Target, 8-oxo-dGTP diphosphatase: MSGVINVYKAGGILIKDGKFLVTRSNGKDIFYAPGGRIEQGEDSESALVRELEEELSIRVKKEHLKPFGTFFHPGAGEEHLTIKMDVFLVEAWEGEIAPGNEIEEFLWISSSPPSNIKIGSIFGEEVLPRLKASGLIE

Starting nanobody, numbered sequentially along the chain: QLQLVESGGGLVQAGGSMRLSCAASGSISDDVMGWHRQAPGKQRELVAAIDDEITYYDDSVKGRFTISRDNTKNTVYLQMNSLKVEDTAVYYCARYDLSWDGKWYWGQGTQVTVSS

Every structure and binding effect described here is a computed prediction, not a measurement.

## Mutant 1

Problem: How does W100E in the binder's CDR3 compare with the start?

Solution: It ranks about the same and is not kept. Trp100 lies against target Tyr32, Ala33, Met85, Val87, Phe123 and Val127, whereas glutamate only grazes Tyr32 and Ser121. The contacts do not explain why losing so much nonpolar packing costs nothing.

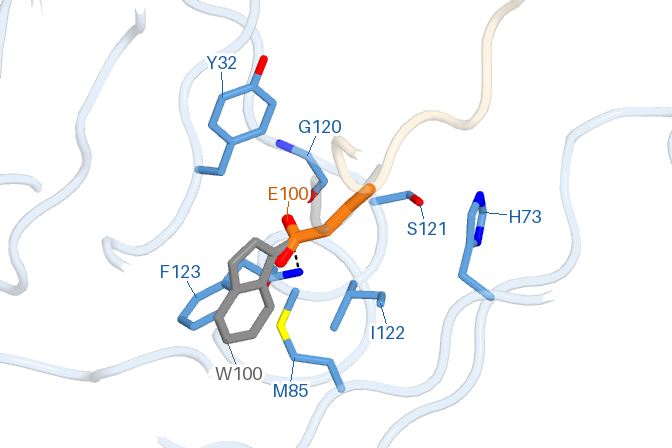
W100E near target Tyr32, Met85 and Phe123, with the old side chain gray, the new one orange and target residues blue. Only one of the repeated predictions is pictured each time, with dashes for its possible hydrogen bonds; the text follows the consensus of the predictions, so the two can differ.

## Mutant 2

Problem: What does D51L/Y56F do in CDR2?

Solution: The rank holds, and the starting design stays. Leu51 trades a salt bridge with target Arg37 for packing, while binder Asp52 takes over the bridge, perhaps compensating. Phe56 still meets target Gly3, Ile5 and His80 but lacks the hydroxyl to hydrogen-bond with His80.

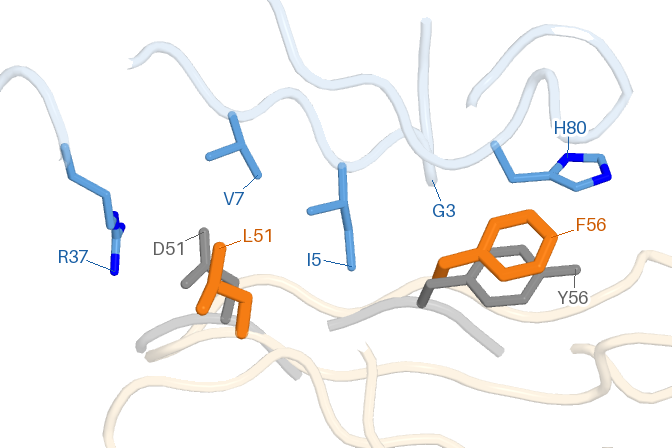
D51L/Y56F beside target Ile5, Arg37 and His80.

## Mutant 3

Problem: Does shortening a CDR2 side chain with I54A matter?

Solution: The mutant ranks level with the start and is set aside. Ile54 only brushes target Val4 and Ile5, and alanine still brushes Ile5, so there is probably little packing to lose.

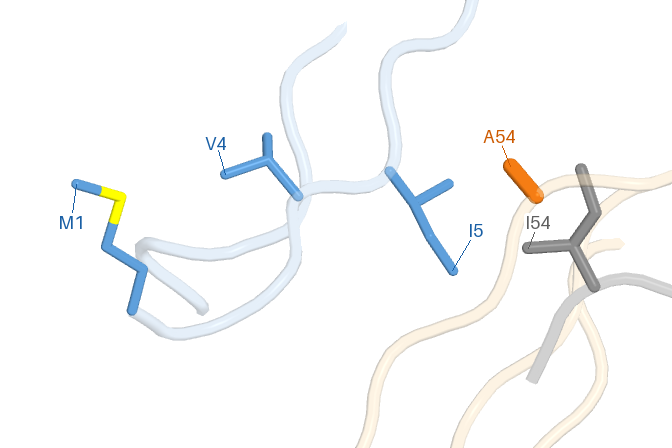
I54A near target Val4 and Ile5.

## Mutant 4

Problem: How does D30G/Y56I/Y96M, one substitution in each CDR, fare?

Solution: It ranks higher and becomes the best design so far. Gly30 keeps the backbone hydrogen bond to target Arg37. Ile56 gives up the bond to target His80 but extends its packing to Met1 and Val4. Met96 stays on target Leu81 and exchanges Ile83 for Gly75.

Binder Leu46 also reaches target Met1, while binder Tyr57 and Lys62 engage target Ser2. A closer fit around the target's N-terminus may explain the gain, though no single substitution can be credited.

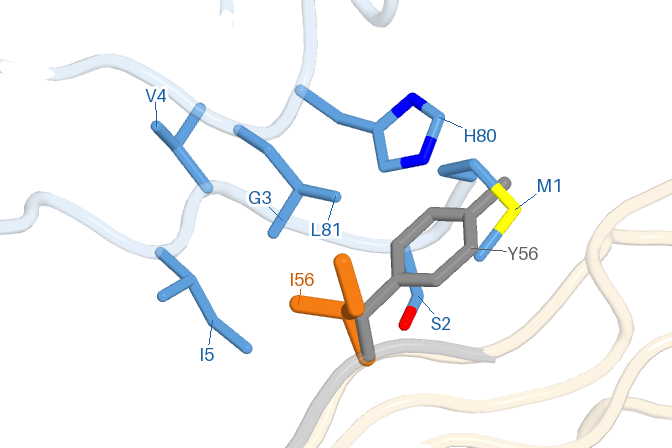
Y56I among target Met1 to Ile5 and His80, with the old binder overlaid on the new pose.

## Mutant 5

Problem: What happens when D51L is made alone in this new background?

Solution: The rank is essentially unchanged, so Asp51 stays. Leucine again rests against target Ile5 and Arg37 while binder Asp52 supplies the salt bridge. Either aspartate seems able to pair with that arginine.

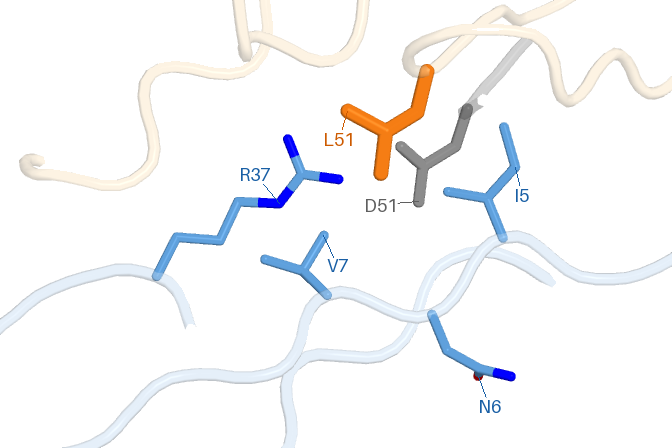
D51L beside target Ile5 and Arg37.

## Mutant 6

Problem: What comes of lengthening a CDR2 acid with D58E?

Solution: The result is a tie, and Asp58 remains. The extra methylene turns a glancing contact with target Met1 into packing, apparently too small a change to matter.

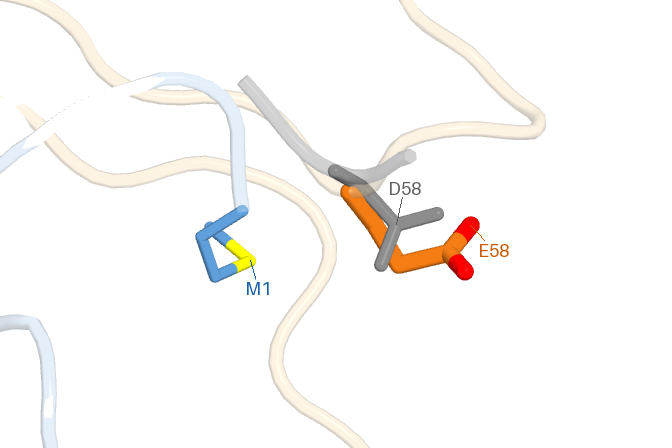
D58E next to target Met1.

## Mutant 7

Problem: Where does G30Y/D101F, adding rings to CDR1 and CDR3, rank?

Solution: It ranks alongside the best design so far and is not adopted. Tyr30 makes only the backbone bond to target Arg37 that glycine makes. Phe101 replaces hydrogen bonds to target Ser121 with packing against His73, Ser121 and Ile122 and a backbone bond to Ala76, plausibly an even trade.

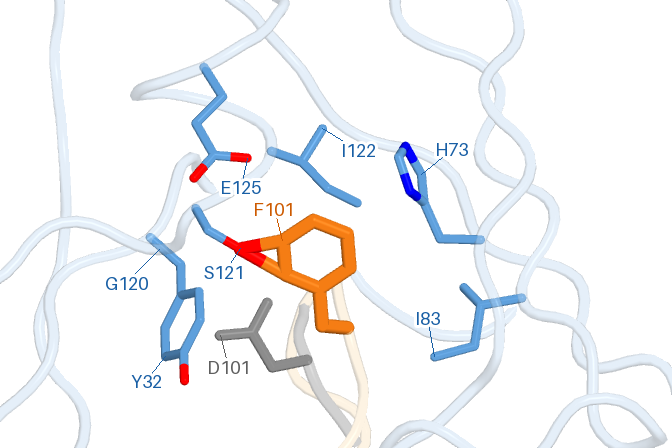
D101F near target His73, Ser121 and Ile122.

## Mutant 8

Problem: What does the pair I54A/W100E do now?

Solution: Together they rank higher, and both are carried forward. Ala54, like isoleucine, only skims target Val4 and Ile5. Glu100 leaves the hydrophobic pocket around target Met85 and Phe123, lies against Tyr32 and Gly120, and hydrogen-bonds to the Ser121 backbone. Binder Asp59 gains contacts with target Met1 and Ser2.

A carboxylate suits backbone amides, which may favor glutamate here. Each substitution alone is neutral in the starting design, however, so the gain seems to depend on their pairing or on the changed background.

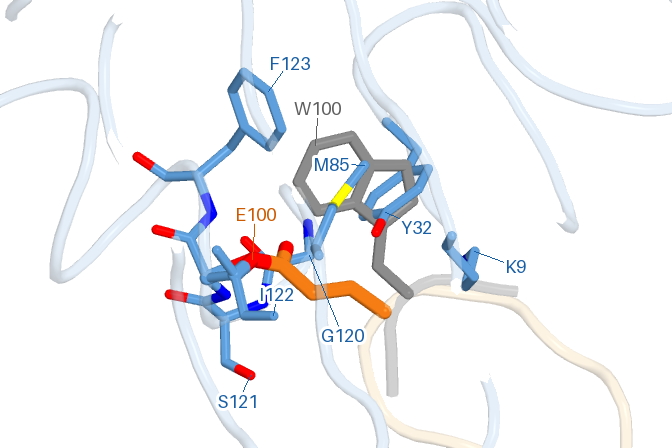
W100E among target Tyr32, Gly120, Ser121 and Phe123.

## Mutant 9

Problem: How does D31E in CDR1 compare?

Solution: It makes no real difference to the rank and is dropped. Both acids sit at the fringe of target Arg37, and the longer one still forms no salt bridge.

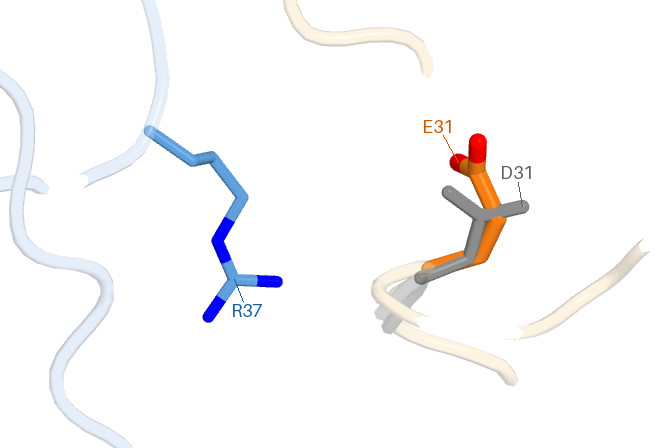
D31E near target Arg37.

## Mutant 10

Problem: How does D31Y at the same position compare?

Solution: Tyrosine ranks higher and joins the best design so far. It too only grazes target Arg37, so its own contacts do not explain the gain. The effect may be indirect: binder Val32 and Asp58 gain packing against target Ile5 and Met1, respectively, and the backbone of binder Ser99 bonds to target Lys9.

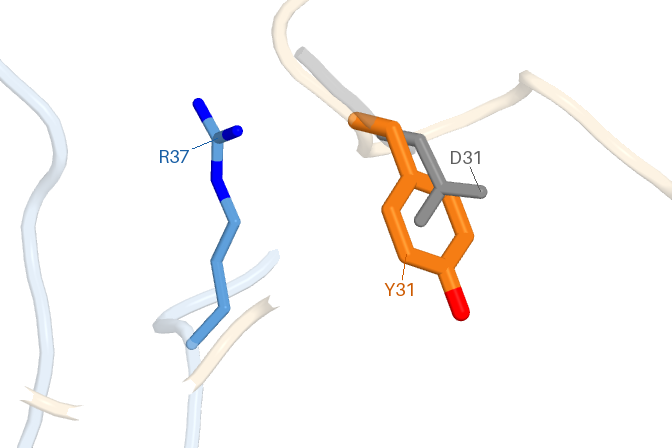
D31Y near target Arg37.

## Mutant 11

Problem: What follows from S99F in CDR3?

Solution: This mutant ranks lower, so Ser99 stays. Phenylalanine keeps contact with target Tyr32 and reaches Ser25 and Lys28, but its backbone no longer bonds to Lys9. Binder Asp101 also loses its bond to the target Ser121 backbone, suggesting that the bulky ring displaces the loop.

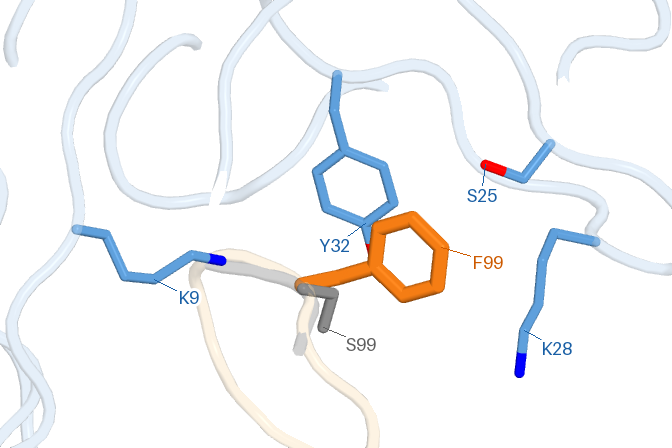
S99F among target Lys9, Ser25, Lys28 and Tyr32.

## Mutant 12

Problem: How does CDR3 respond to M96F/E100D?

Solution: The pair ranks lower and is discarded. Phe96 adds target Val7 and Ile83 to its packing partners. Glu100, by now bonded to the backbone of target Ile122 and Phe123, gives way to an aspartate that pairs with target Lys28 instead, and binder Ser99 loses its contacts. The shorter acid may fail to reach that backbone, though the two effects cannot be separated.

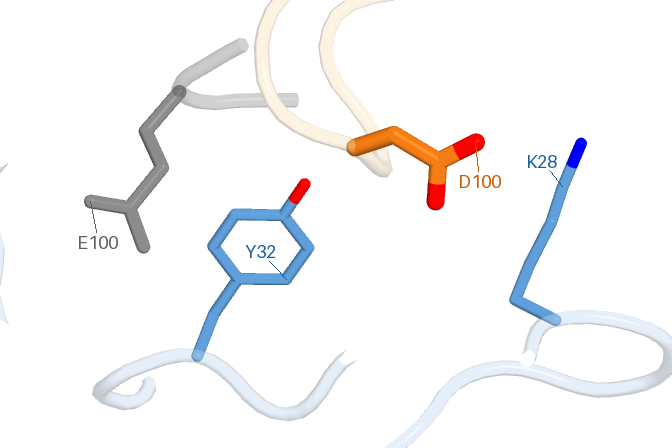
E100D near target Lys28 and Tyr32, with the old binder overlaid on the new pose.

## Mutant 13

Problem: What is the effect of three smaller side chains, D51S/S99G/W104A?

Solution: The design ranks lower, and none is kept. Ser51 loses the salt bridge to target Arg37, Gly99 loosens from target Lys9 and Tyr32, and Ala104 abandons tryptophan's packing against target Ala76 and Leu81. Any of these losses could contribute.

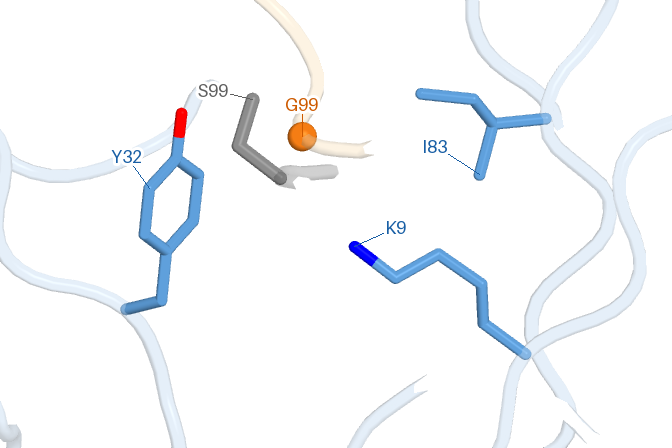
S99G near target Lys9, Tyr32 and Ile83.

## Mutant 14

Problem: What does M96Y, a return to the starting CDR3 residue, do?

Solution: It ranks higher and is carried forward. Tyr96 retains methionine's contacts with target Gly75 and Leu81, adds Ala76, and hydrogen-bonds to the Ala76 backbone. A ring tipped with a hydroxyl seems well suited to this loop. The earlier gain from D30G/Y56I/Y96M may therefore owe little to methionine.

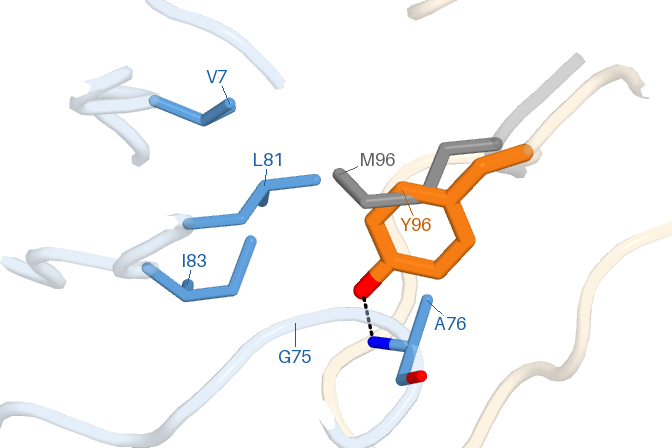
M96Y beside target Gly75, Ala76 and Leu81.

## Mutant 15

Problem: Where does S99G/E100W in CDR3 place the design?

Solution: It ranks far lower and is rejected. Trp100 fills the pocket lined by target Ala33, Met85, Val87 and Phe123 but loses glutamate's contacts with His73. Gly99 swaps packing against target Tyr32 for a backbone bond to Lys9. Binder Tyr96 and Asp59 lose their bonds to the target backbone, so filling the pocket may compromise the fit elsewhere.

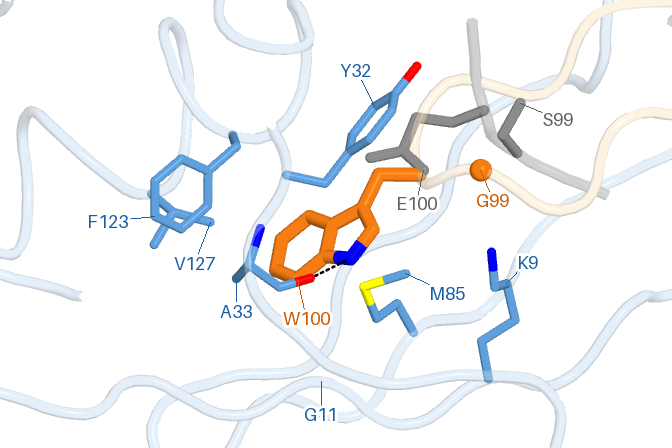
S99G/E100W among target Lys9, Tyr32, Met85 and Phe123.

## Mutant 16

Problem: How does A49W in CDR2 fare?

Solution: Tryptophan ranks far lower, leaving Ala49 in place. Alanine hardly reaches target Ile5, whereas the indole presses against Ile5, Glu78, His80 and Leu81. Binder Leu46, Ala54 and Ile56 lose their packing with target Glu78, Ile5 and His80, respectively, so the ring probably crowds out its neighbors.

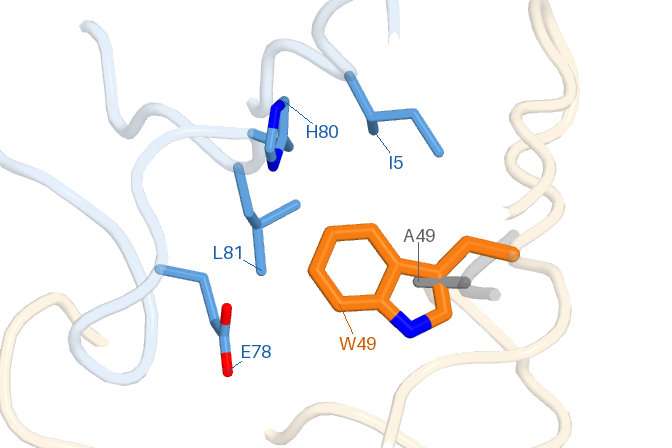
A49W among target Ile5, Glu78, His80 and Leu81.

## Mutant 17

Problem: What does E100W do by itself?

Solution: It ranks lower, and Glu100 is retained. Tryptophan keeps the backbone bond to target His73 and spreads over Phe71, Phe72, Ile83 and Met85, but leaves Tyr32. Binder Trp104 loses its hydrogen bond to target Glu78, and binder Ala54 slips off target Ile5. These losses may outweigh the added packing. The larger drop with S99G/E100W suggests that glycine adds a cost there.

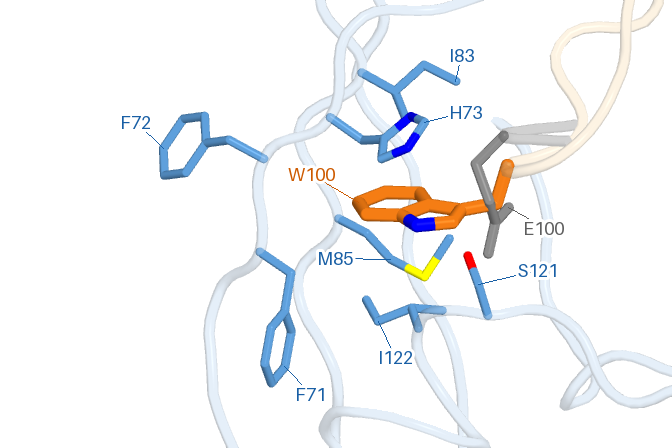
E100W near target Phe71, His73, Met85 and Ile122.

## What this target wants

The best design overall is mutant 14, which carries D30G/D31Y/I54A/Y56I/W100E and ranks far higher than the start, with a confidently predicted interface.

Final sequence: QLQLVESGGGLVQAGGSMRLSCAASGSISGYVMGWHRQAPGKQRELVAAIDDEATIYDDSVKGRFTISRDNTKNTVYLQMNSLKVEDTAVYYCARYDLSEDGKWYWGQGTQVTVSS

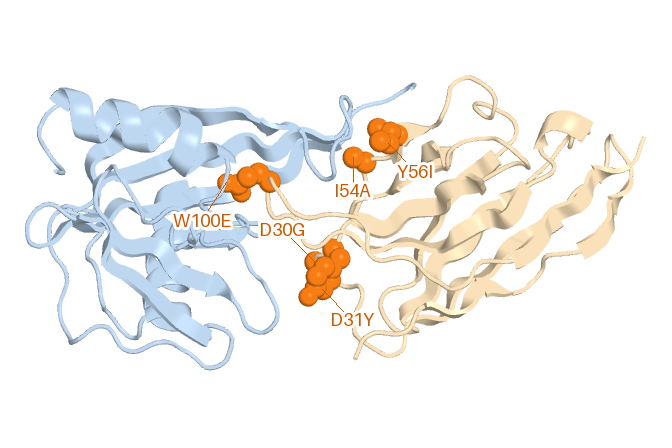
The final complex, with the target pale blue, the binder pale orange and side chains that differ from the start as orange spheres.

The predictions favor a binder that holds the target's N-terminus with CDR2 and nearby framework residues. Aliphatic Ile56 covers target Met1, Gly3, Val4 and Ile5, while binder Tyr57 and Asp59 hydrogen-bond to target Ser2. An acid at binder position 51 or 52 pairs with target Arg37. In CDR1, tyrosine is preferred to an acid at 31, for unclear reasons.

In CDR3, predicted binding is best with tyrosine at 96 against target Gly75 and Ala76, a small serine at 99 against target Tyr32, and, in this background, glutamate at 100 against target Tyr32, His73 and Ile122. Binder Asp101 bonds to target Ser121, although phenylalanine appears tolerated, and aromatic Trp104 covers target Ala76, Glu78 and Leu81.

The predictions disfavor bulky rings at binder positions 49 and 99, restoring tryptophan at 100, the M96F/E100D pair, and trimming 51, 99 and 104 together. A larger side chain can add contacts of its own and still rank lower, apparently by disturbing those of its neighbors.